# Tuning a nanobody against a DUF3813 protein

The target, a DUF3813 domain-containing protein from Bacillaceae: MPYHKDKQQAYQAAEQGYHHAIEVSKQLNASNSEYGVYYSHFMTENEKARQQIENALETASEHQHSQLKNYLNELEQLQNQFPKP

The starting nanobody: QLQLVESGGGLVQAGGSMRLSCAASGTSDILYMGWHRQAPGKQRELVAKIIIGIPQYDDSVKGRFTISRDNTKNTVYLQMNSLKVEDTAVYYCAATTYSNVGTVYWGQGTQVTVSS

The site is largely helical, taking in target residues from Tyr18 to Tyr35 and from Asn73 to Pro83. The nanobody meets it with three loops, CDR1, CDR2 and CDR3. Numbering is sequential along each chain and follows no antibody scheme.

All structures and effects on binding here are computed, and none has been tested experimentally. Each mutant is built on and compared with the incumbent, the best design so far.

## Mutant 1

Valine in place of Ile52, with arginine in place of Ser99, is computed to be strongly unfavorable. In CDR2, Ile52 packs against the target's Leu28, Tyr35 and Phe82, while Ser99 in CDR3 only grazes the site. The mutant has no reliable pose, so neither change can be singled out.

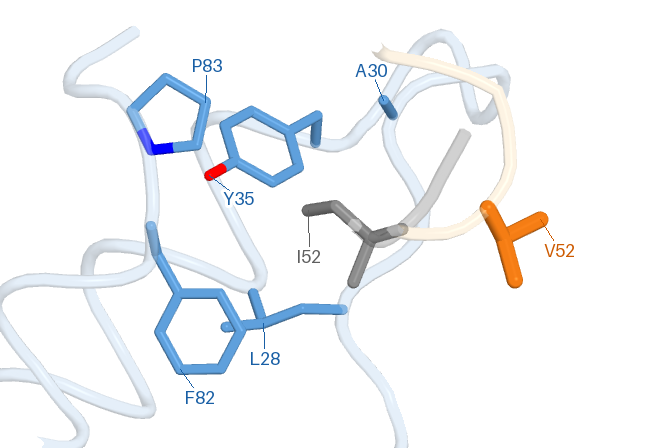
Valine (orange) replacing Ile52 (gray), overlaid on the incumbent's pose beside target Leu28, Tyr35 and Phe82 (blue). These views use one predicted model apiece and draw its polar contacts as dashes; the text counts only contacts that most of the models share.

## Mutant 2

Threonine in place of Tyr32 and leucine in place of Ile52 give a poorer predicted binder. Tyr32, in CDR1, brushes the target's Gln81. Leucine is as hydrophobic as isoleucine but branches differently, so shape may matter, though the mutant's placement is too uncertain to tell.

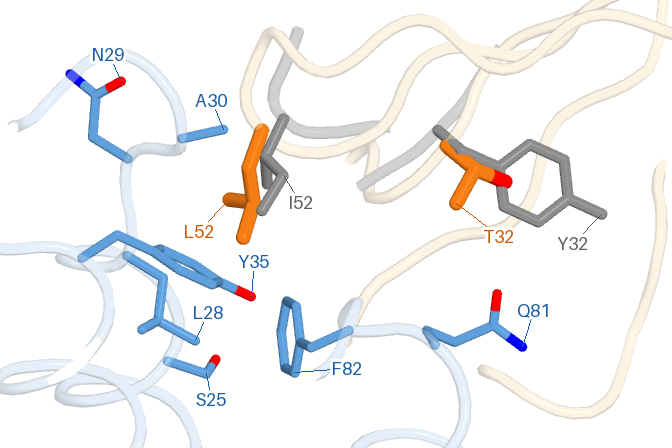
Leucine replacing Ile52 and threonine replacing Tyr32, with target Leu28, Tyr35 and Gln81.

## Mutant 3

Isoleucine in place of Leu31, with arginine in place of Gly102, is predicted to destabilize the complex greatly. Leu31 (CDR1) rests on the target's Gln81 and Phe82, and the Gly102 backbone (CDR3) hydrogen-bonds to target Glu74. No dependable pose emerges; altered branching or arginine's bulk could be responsible.

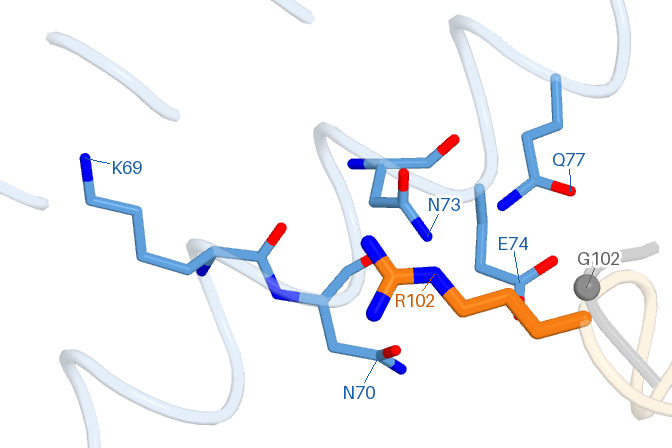
Arginine replacing Gly102, overlaid on the incumbent's pose near target Glu74 and Gln77.

## Mutant 4

Tryptophan in place of Tyr32 and proline in place of Asn100 make a much better predicted binder. Like their predecessors, they only skim the target's Gln81 and Glu74, respectively. The gains lie elsewhere in CDR3: Tyr98 now packs against target Leu78, and Ser99 hydrogen-bonds to target Tyr18. Proline may stiffen the loop helpfully, though tryptophan could also contribute. Both changes enter the incumbent.

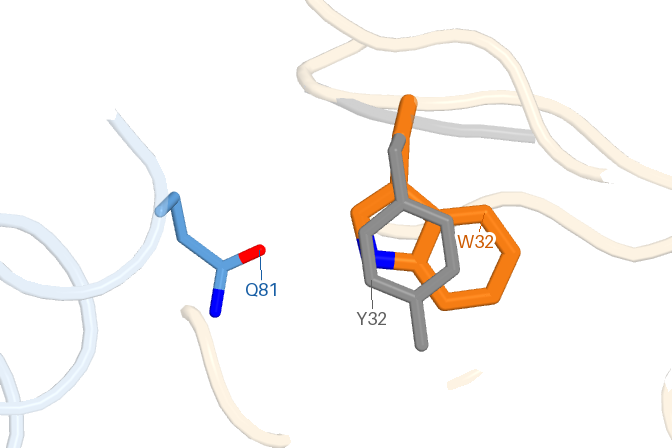
Tryptophan replacing Tyr32, beside target Gln81.

## Mutant 5

With threonine in place of Ile51 and tyrosine in place of Ile52, the mutant is a far poorer predicted binder. These CDR2 isoleucines cover the target's Gln81, Leu28, Tyr35 and Phe82. Threonine offers less nonpolar surface and tyrosine may crowd the patch, but no trustworthy pose confirms either idea.

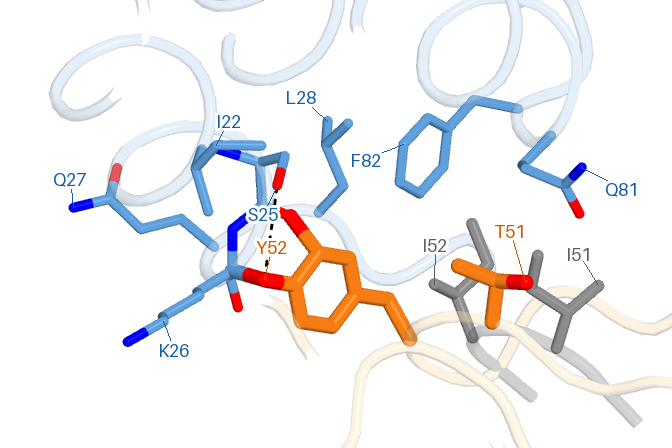
Tyrosine replacing Ile52 and threonine replacing Ile51, with target Leu28, Gln81 and Phe82.

## Mutant 6

Alanine in place of Ile52, with glutamate in place of Ser99, is predicted to stabilize the complex. Ala52 keeps the target's Tyr35 and Phe82, releases Leu28, and moves its backbone hydrogen bond from Ala30 to Asn29. The binder's Ile30 and Leu31 backbones also bond to Asn29, and Trp32 bonds to target Gln81.

Alanine may let the loops settle around Asn29, outweighing position 99's lost bond to target Tyr18 and Ile54's lost packing on target Ala30. Smallness is no guarantee, given the valine mutant. Both changes are carried forward.

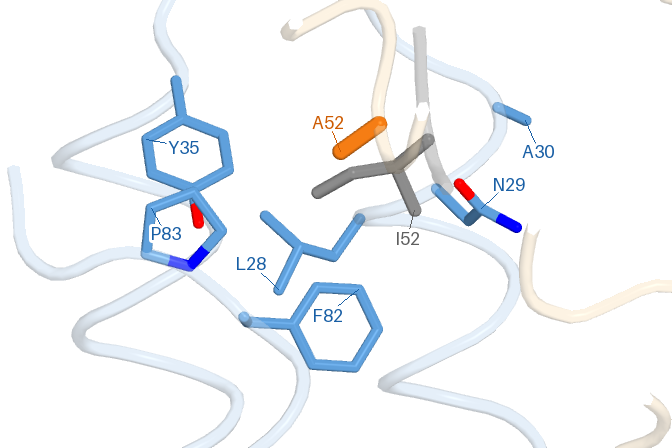
Alanine replacing Ile52, with target Asn29, Tyr35 and Phe82.

## Mutant 7

Glutamine in place of Ile30 plus histidine in place of Trp32 is computed to be highly unfavorable. These CDR1 positions hold the new hydrogen bonds to the target's Asn29 and Gln81. More polar side chains might unsettle the loop, but the mutant cannot be placed reliably.

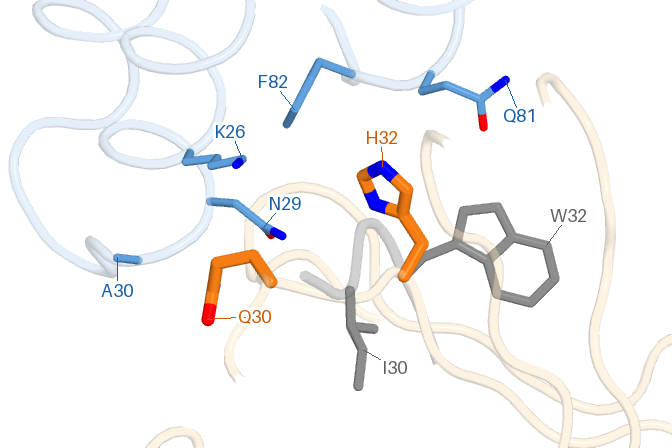
Histidine replacing Trp32 and glutamine replacing Ile30, overlaid on the incumbent's pose near target Asn29 and Gln81.

## Mutant 8

Tyrosine in place of Leu31 and asparagine in place of Ile51 are predicted to destabilize the complex severely. Both original residues lie against the target's Gln81 and Phe82, and Leu31 also reaches Leu78. The new pose is uncertain, but polar groups probably suit this greasy patch poorly.

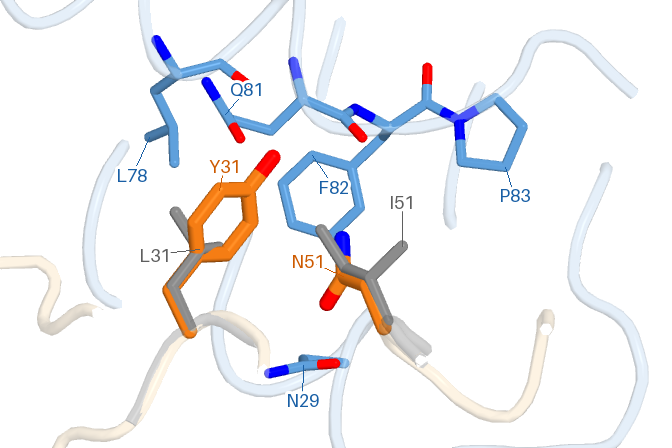
Tyrosine replacing Leu31 and asparagine replacing Ile51, overlaid on the incumbent's pose near target Leu78, Gln81 and Phe82.

## Mutant 9

Phenylalanine in place of Tyr98, with alanine in place of Glu99, yields a much poorer predicted binder. Lacking the hydroxyl, Phe98 loses the hydrogen bond to the target's Asn29, and it also leaves Ile22 and Leu78. The pose shifts, and binder residues 30, 31 and 52 lose their backbone bonds to Asn29. Position 99 stays peripheral, making the missing hydroxyl the likelier, though unproven, cause.

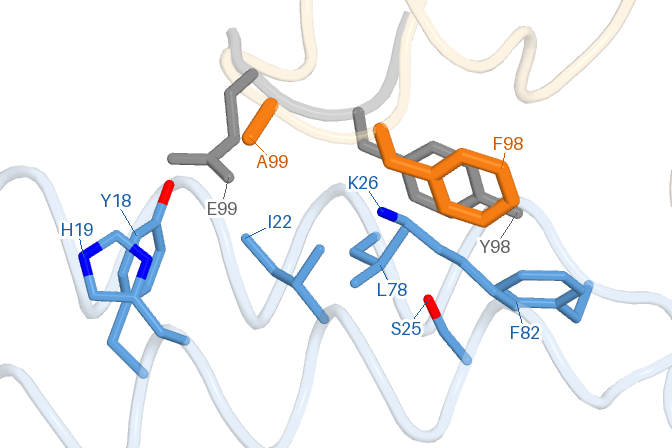
Phenylalanine replacing Tyr98 and alanine replacing Glu99, with target Ile22, Ser25 and Lys26.

## Mutant 10

Asparagine in place of Ala52 and threonine in place of Val101 are computed to be very unfavorable. Asn52 bonds to the target backbone at Ser25, Leu28 and Ala30 but leaves Tyr35 and Phe82. In CDR3, Thr101 adds a bond to target Glu74 but loses Leu78. The binder moves, giving up its backbone bonds to target Asn29, and the new bonds apparently cannot compensate.

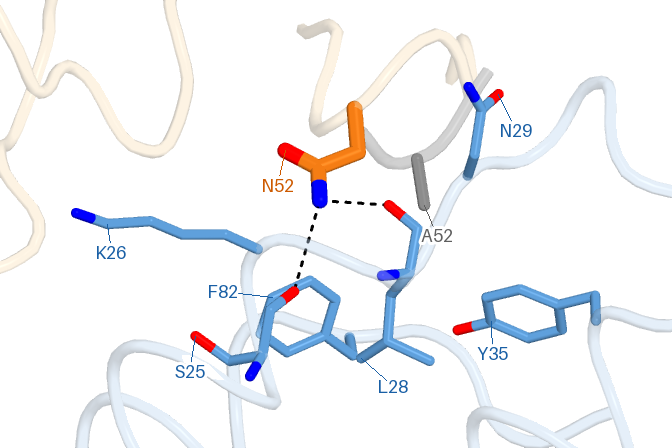
Asparagine replacing Ala52, with target Ser25, Leu28 and Asn29.

## Mutant 11

With leucine in place of Ile30 and aspartate in place of Glu99, the nanobody is a far poorer predicted binder. Ile30 meets the target's Asn29 through its backbone, and Glu99 merely brushes target Tyr18, His19 and Ile22. These contacts do not explain why such conservative changes leave no credible pose.

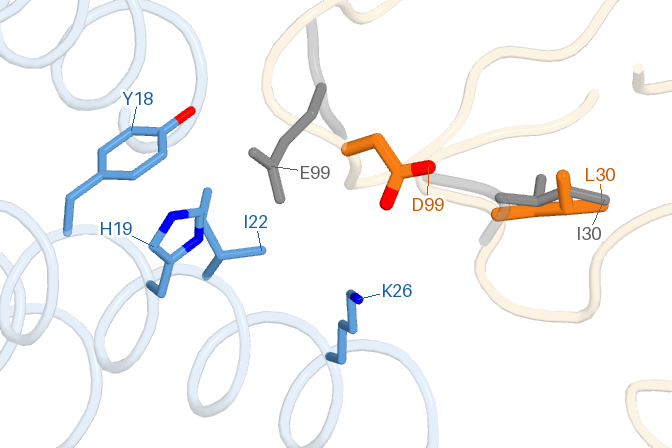
Aspartate replacing Glu99 and leucine replacing Ile30, overlaid on the incumbent's pose near target Tyr18, His19 and Lys26.

## Mutant 12

Valine in place of Ile51, with tryptophan in place of Glu99, is predicted to destabilize the complex. Val51 keeps the target's Phe82 but trades Gln81 for Pro83. Trp99 leans on target Tyr18, and Tyr98 gains a bond to the target's Ser25 backbone. Losing the Gln81 packing or glutamate's charge may outweigh these gains.

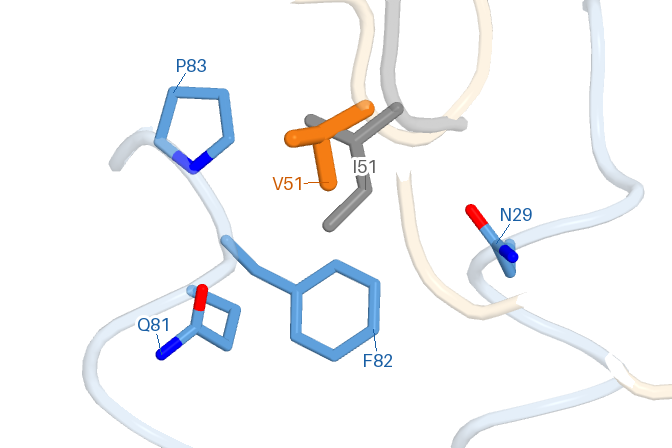
Valine replacing Ile51, with target Gln81, Phe82 and Pro83.

## Mutant 13

Threonine in place of Lys49 plus tyrosine in place of Ile51 is computed to be strongly unfavorable. Lys49, in CDR2, hardly reaches the target's Gln81, whereas Ile51 sits against Gln81 and Phe82. A ring may not fit there, although no reliable pose is available to check.

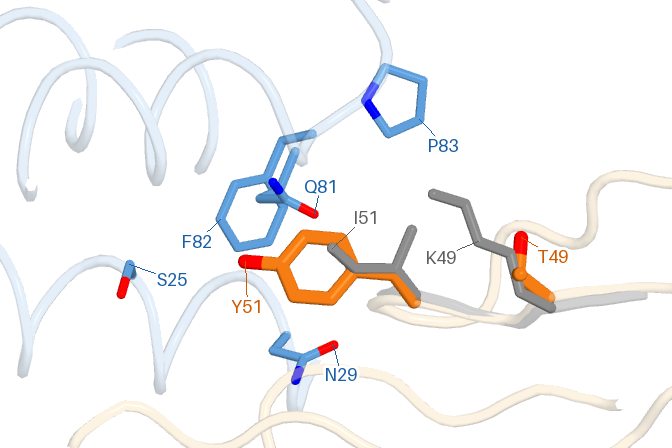
Tyrosine replacing Ile51 and threonine replacing Lys49, overlaid on the incumbent's pose near target Gln81 and Phe82.

## Mutant 14

Isoleucine in place of Gln56 gives a much poorer predicted binder. Gln56, in CDR2, grazes the target's Pro83. Isoleucine instead meets target Gln77 in a shifted pose, and Ala52 loses target Phe82. A hydrophobic residue at this rim may encourage a less favorable arrangement.

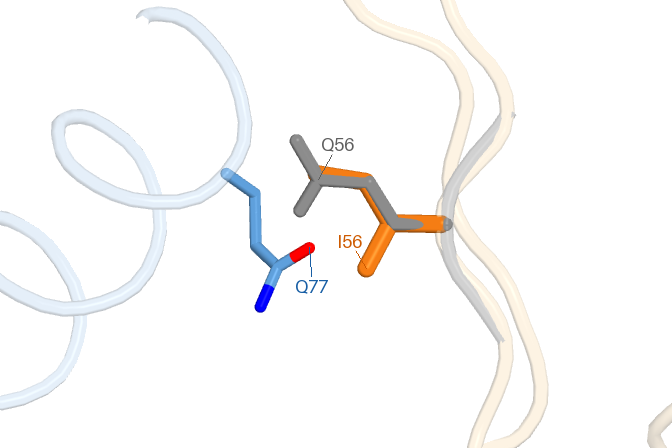
Isoleucine replacing Gln56 near target Gln77, with the incumbent overlaid on the new pose.

## Mutant 15

Tryptophan in place of Leu31 is predicted to destabilize the complex greatly. Leucine nestles among the target's Leu78, Gln81 and Phe82, and this change alone leaves no convincing pose. The indole ring is probably too large for the space.

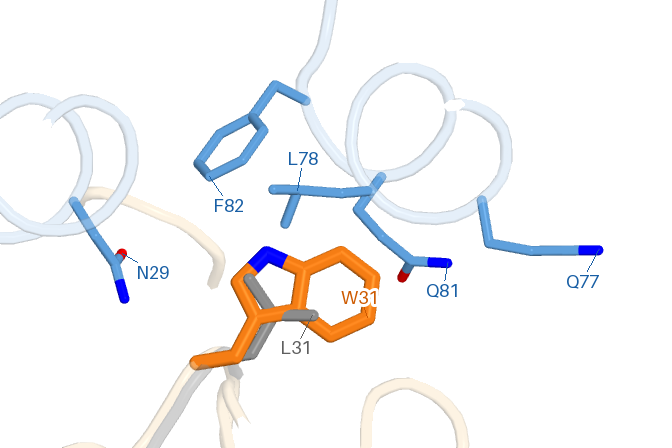
Tryptophan replacing Leu31, overlaid on the incumbent's pose near target Leu78, Gln81 and Phe82.

## Mutant 16

Alanine in place of Pro100 is computed to be unfavorable. Proline's faint contact with the target's Glu74 disappears, as does Val101's packing there, although other binder residues gain contacts with target Gln77, Gln81 and Pro83. Since proline touches so little, its value probably lies in restraining CDR3.

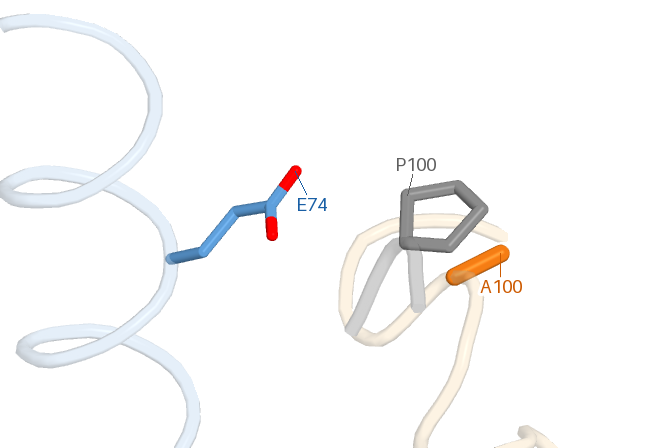
Alanine replacing Pro100, near target Glu74.

## Mutant 17

Serine in place of Gly102 makes a better predicted binder. Glycine has no steady contact in the incumbent, whereas serine hydrogen-bonds to the target's Glu74, its small hydroxyl plausibly suiting the carboxylate. Glu99 gains a bond to target His19, and Val101 packs against target Gln81. Ile30 loses its bond to target Asn29, and Ala52 leaves target Phe82. Serine is retained.

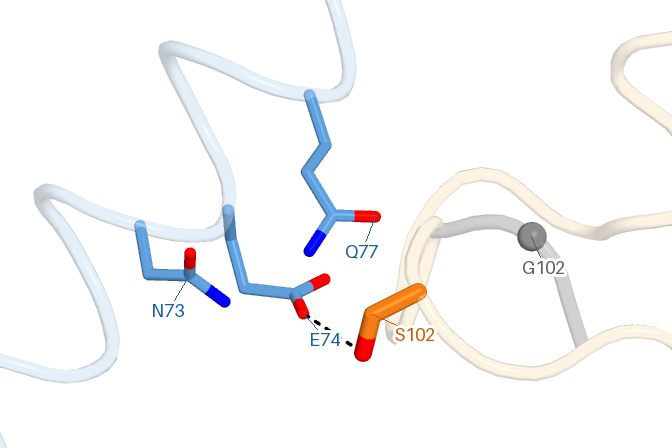
Serine replacing Gly102, with target Asn73, Glu74 and Gln77.

## What the target wants

Mutant 17, carrying Trp32, Ala52, Glu99, Pro100 and Ser102, is the best overall and a far better predicted binder than the start.

Its sequence: QLQLVESGGGLVQAGGSMRLSCAASGTSDILWMGWHRQAPGKQRELVAKIIAGIPQYDDSVKGRFTISRDNTKNTVYLQMNSLKVEDTAVYYCAATTYEPVSTVYWGQGTQVTVSS

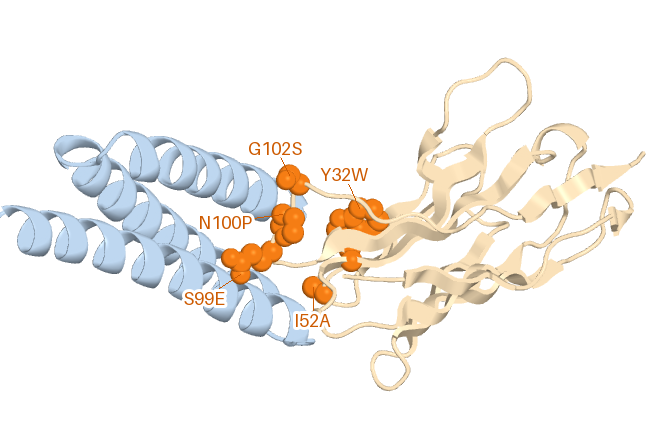
The final complex, with the target pale blue, the binder pale orange and changed side chains as orange spheres.

The predictions favor aliphatic side chains at binder Leu31, Ile51 and Val101, which together cover the target's Leu78, Gln81 and Phe82, with binder Ile54 against target Tyr35 and Pro83. They also favor hydrogen bonds to target Asn29 from Tyr98 and the backbones of Leu31 and a compact Ala52.

Around this core, binder Asp29 forms a salt bridge with target Lys26, while Trp32, Glu99 and Ser102 hydrogen-bond to the target's Gln81, His19 and Glu74, respectively. Single changes support Leu31, Gln56, Pro100 and Ser102; the other preferences rest on paired changes or modeled contacts.

The predictions argue against large rings at binder positions 31, 51 and 52, polar replacements in the aliphatic core, isoleucine at 56, and losing either Tyr98's hydroxyl or Pro100's rigidity.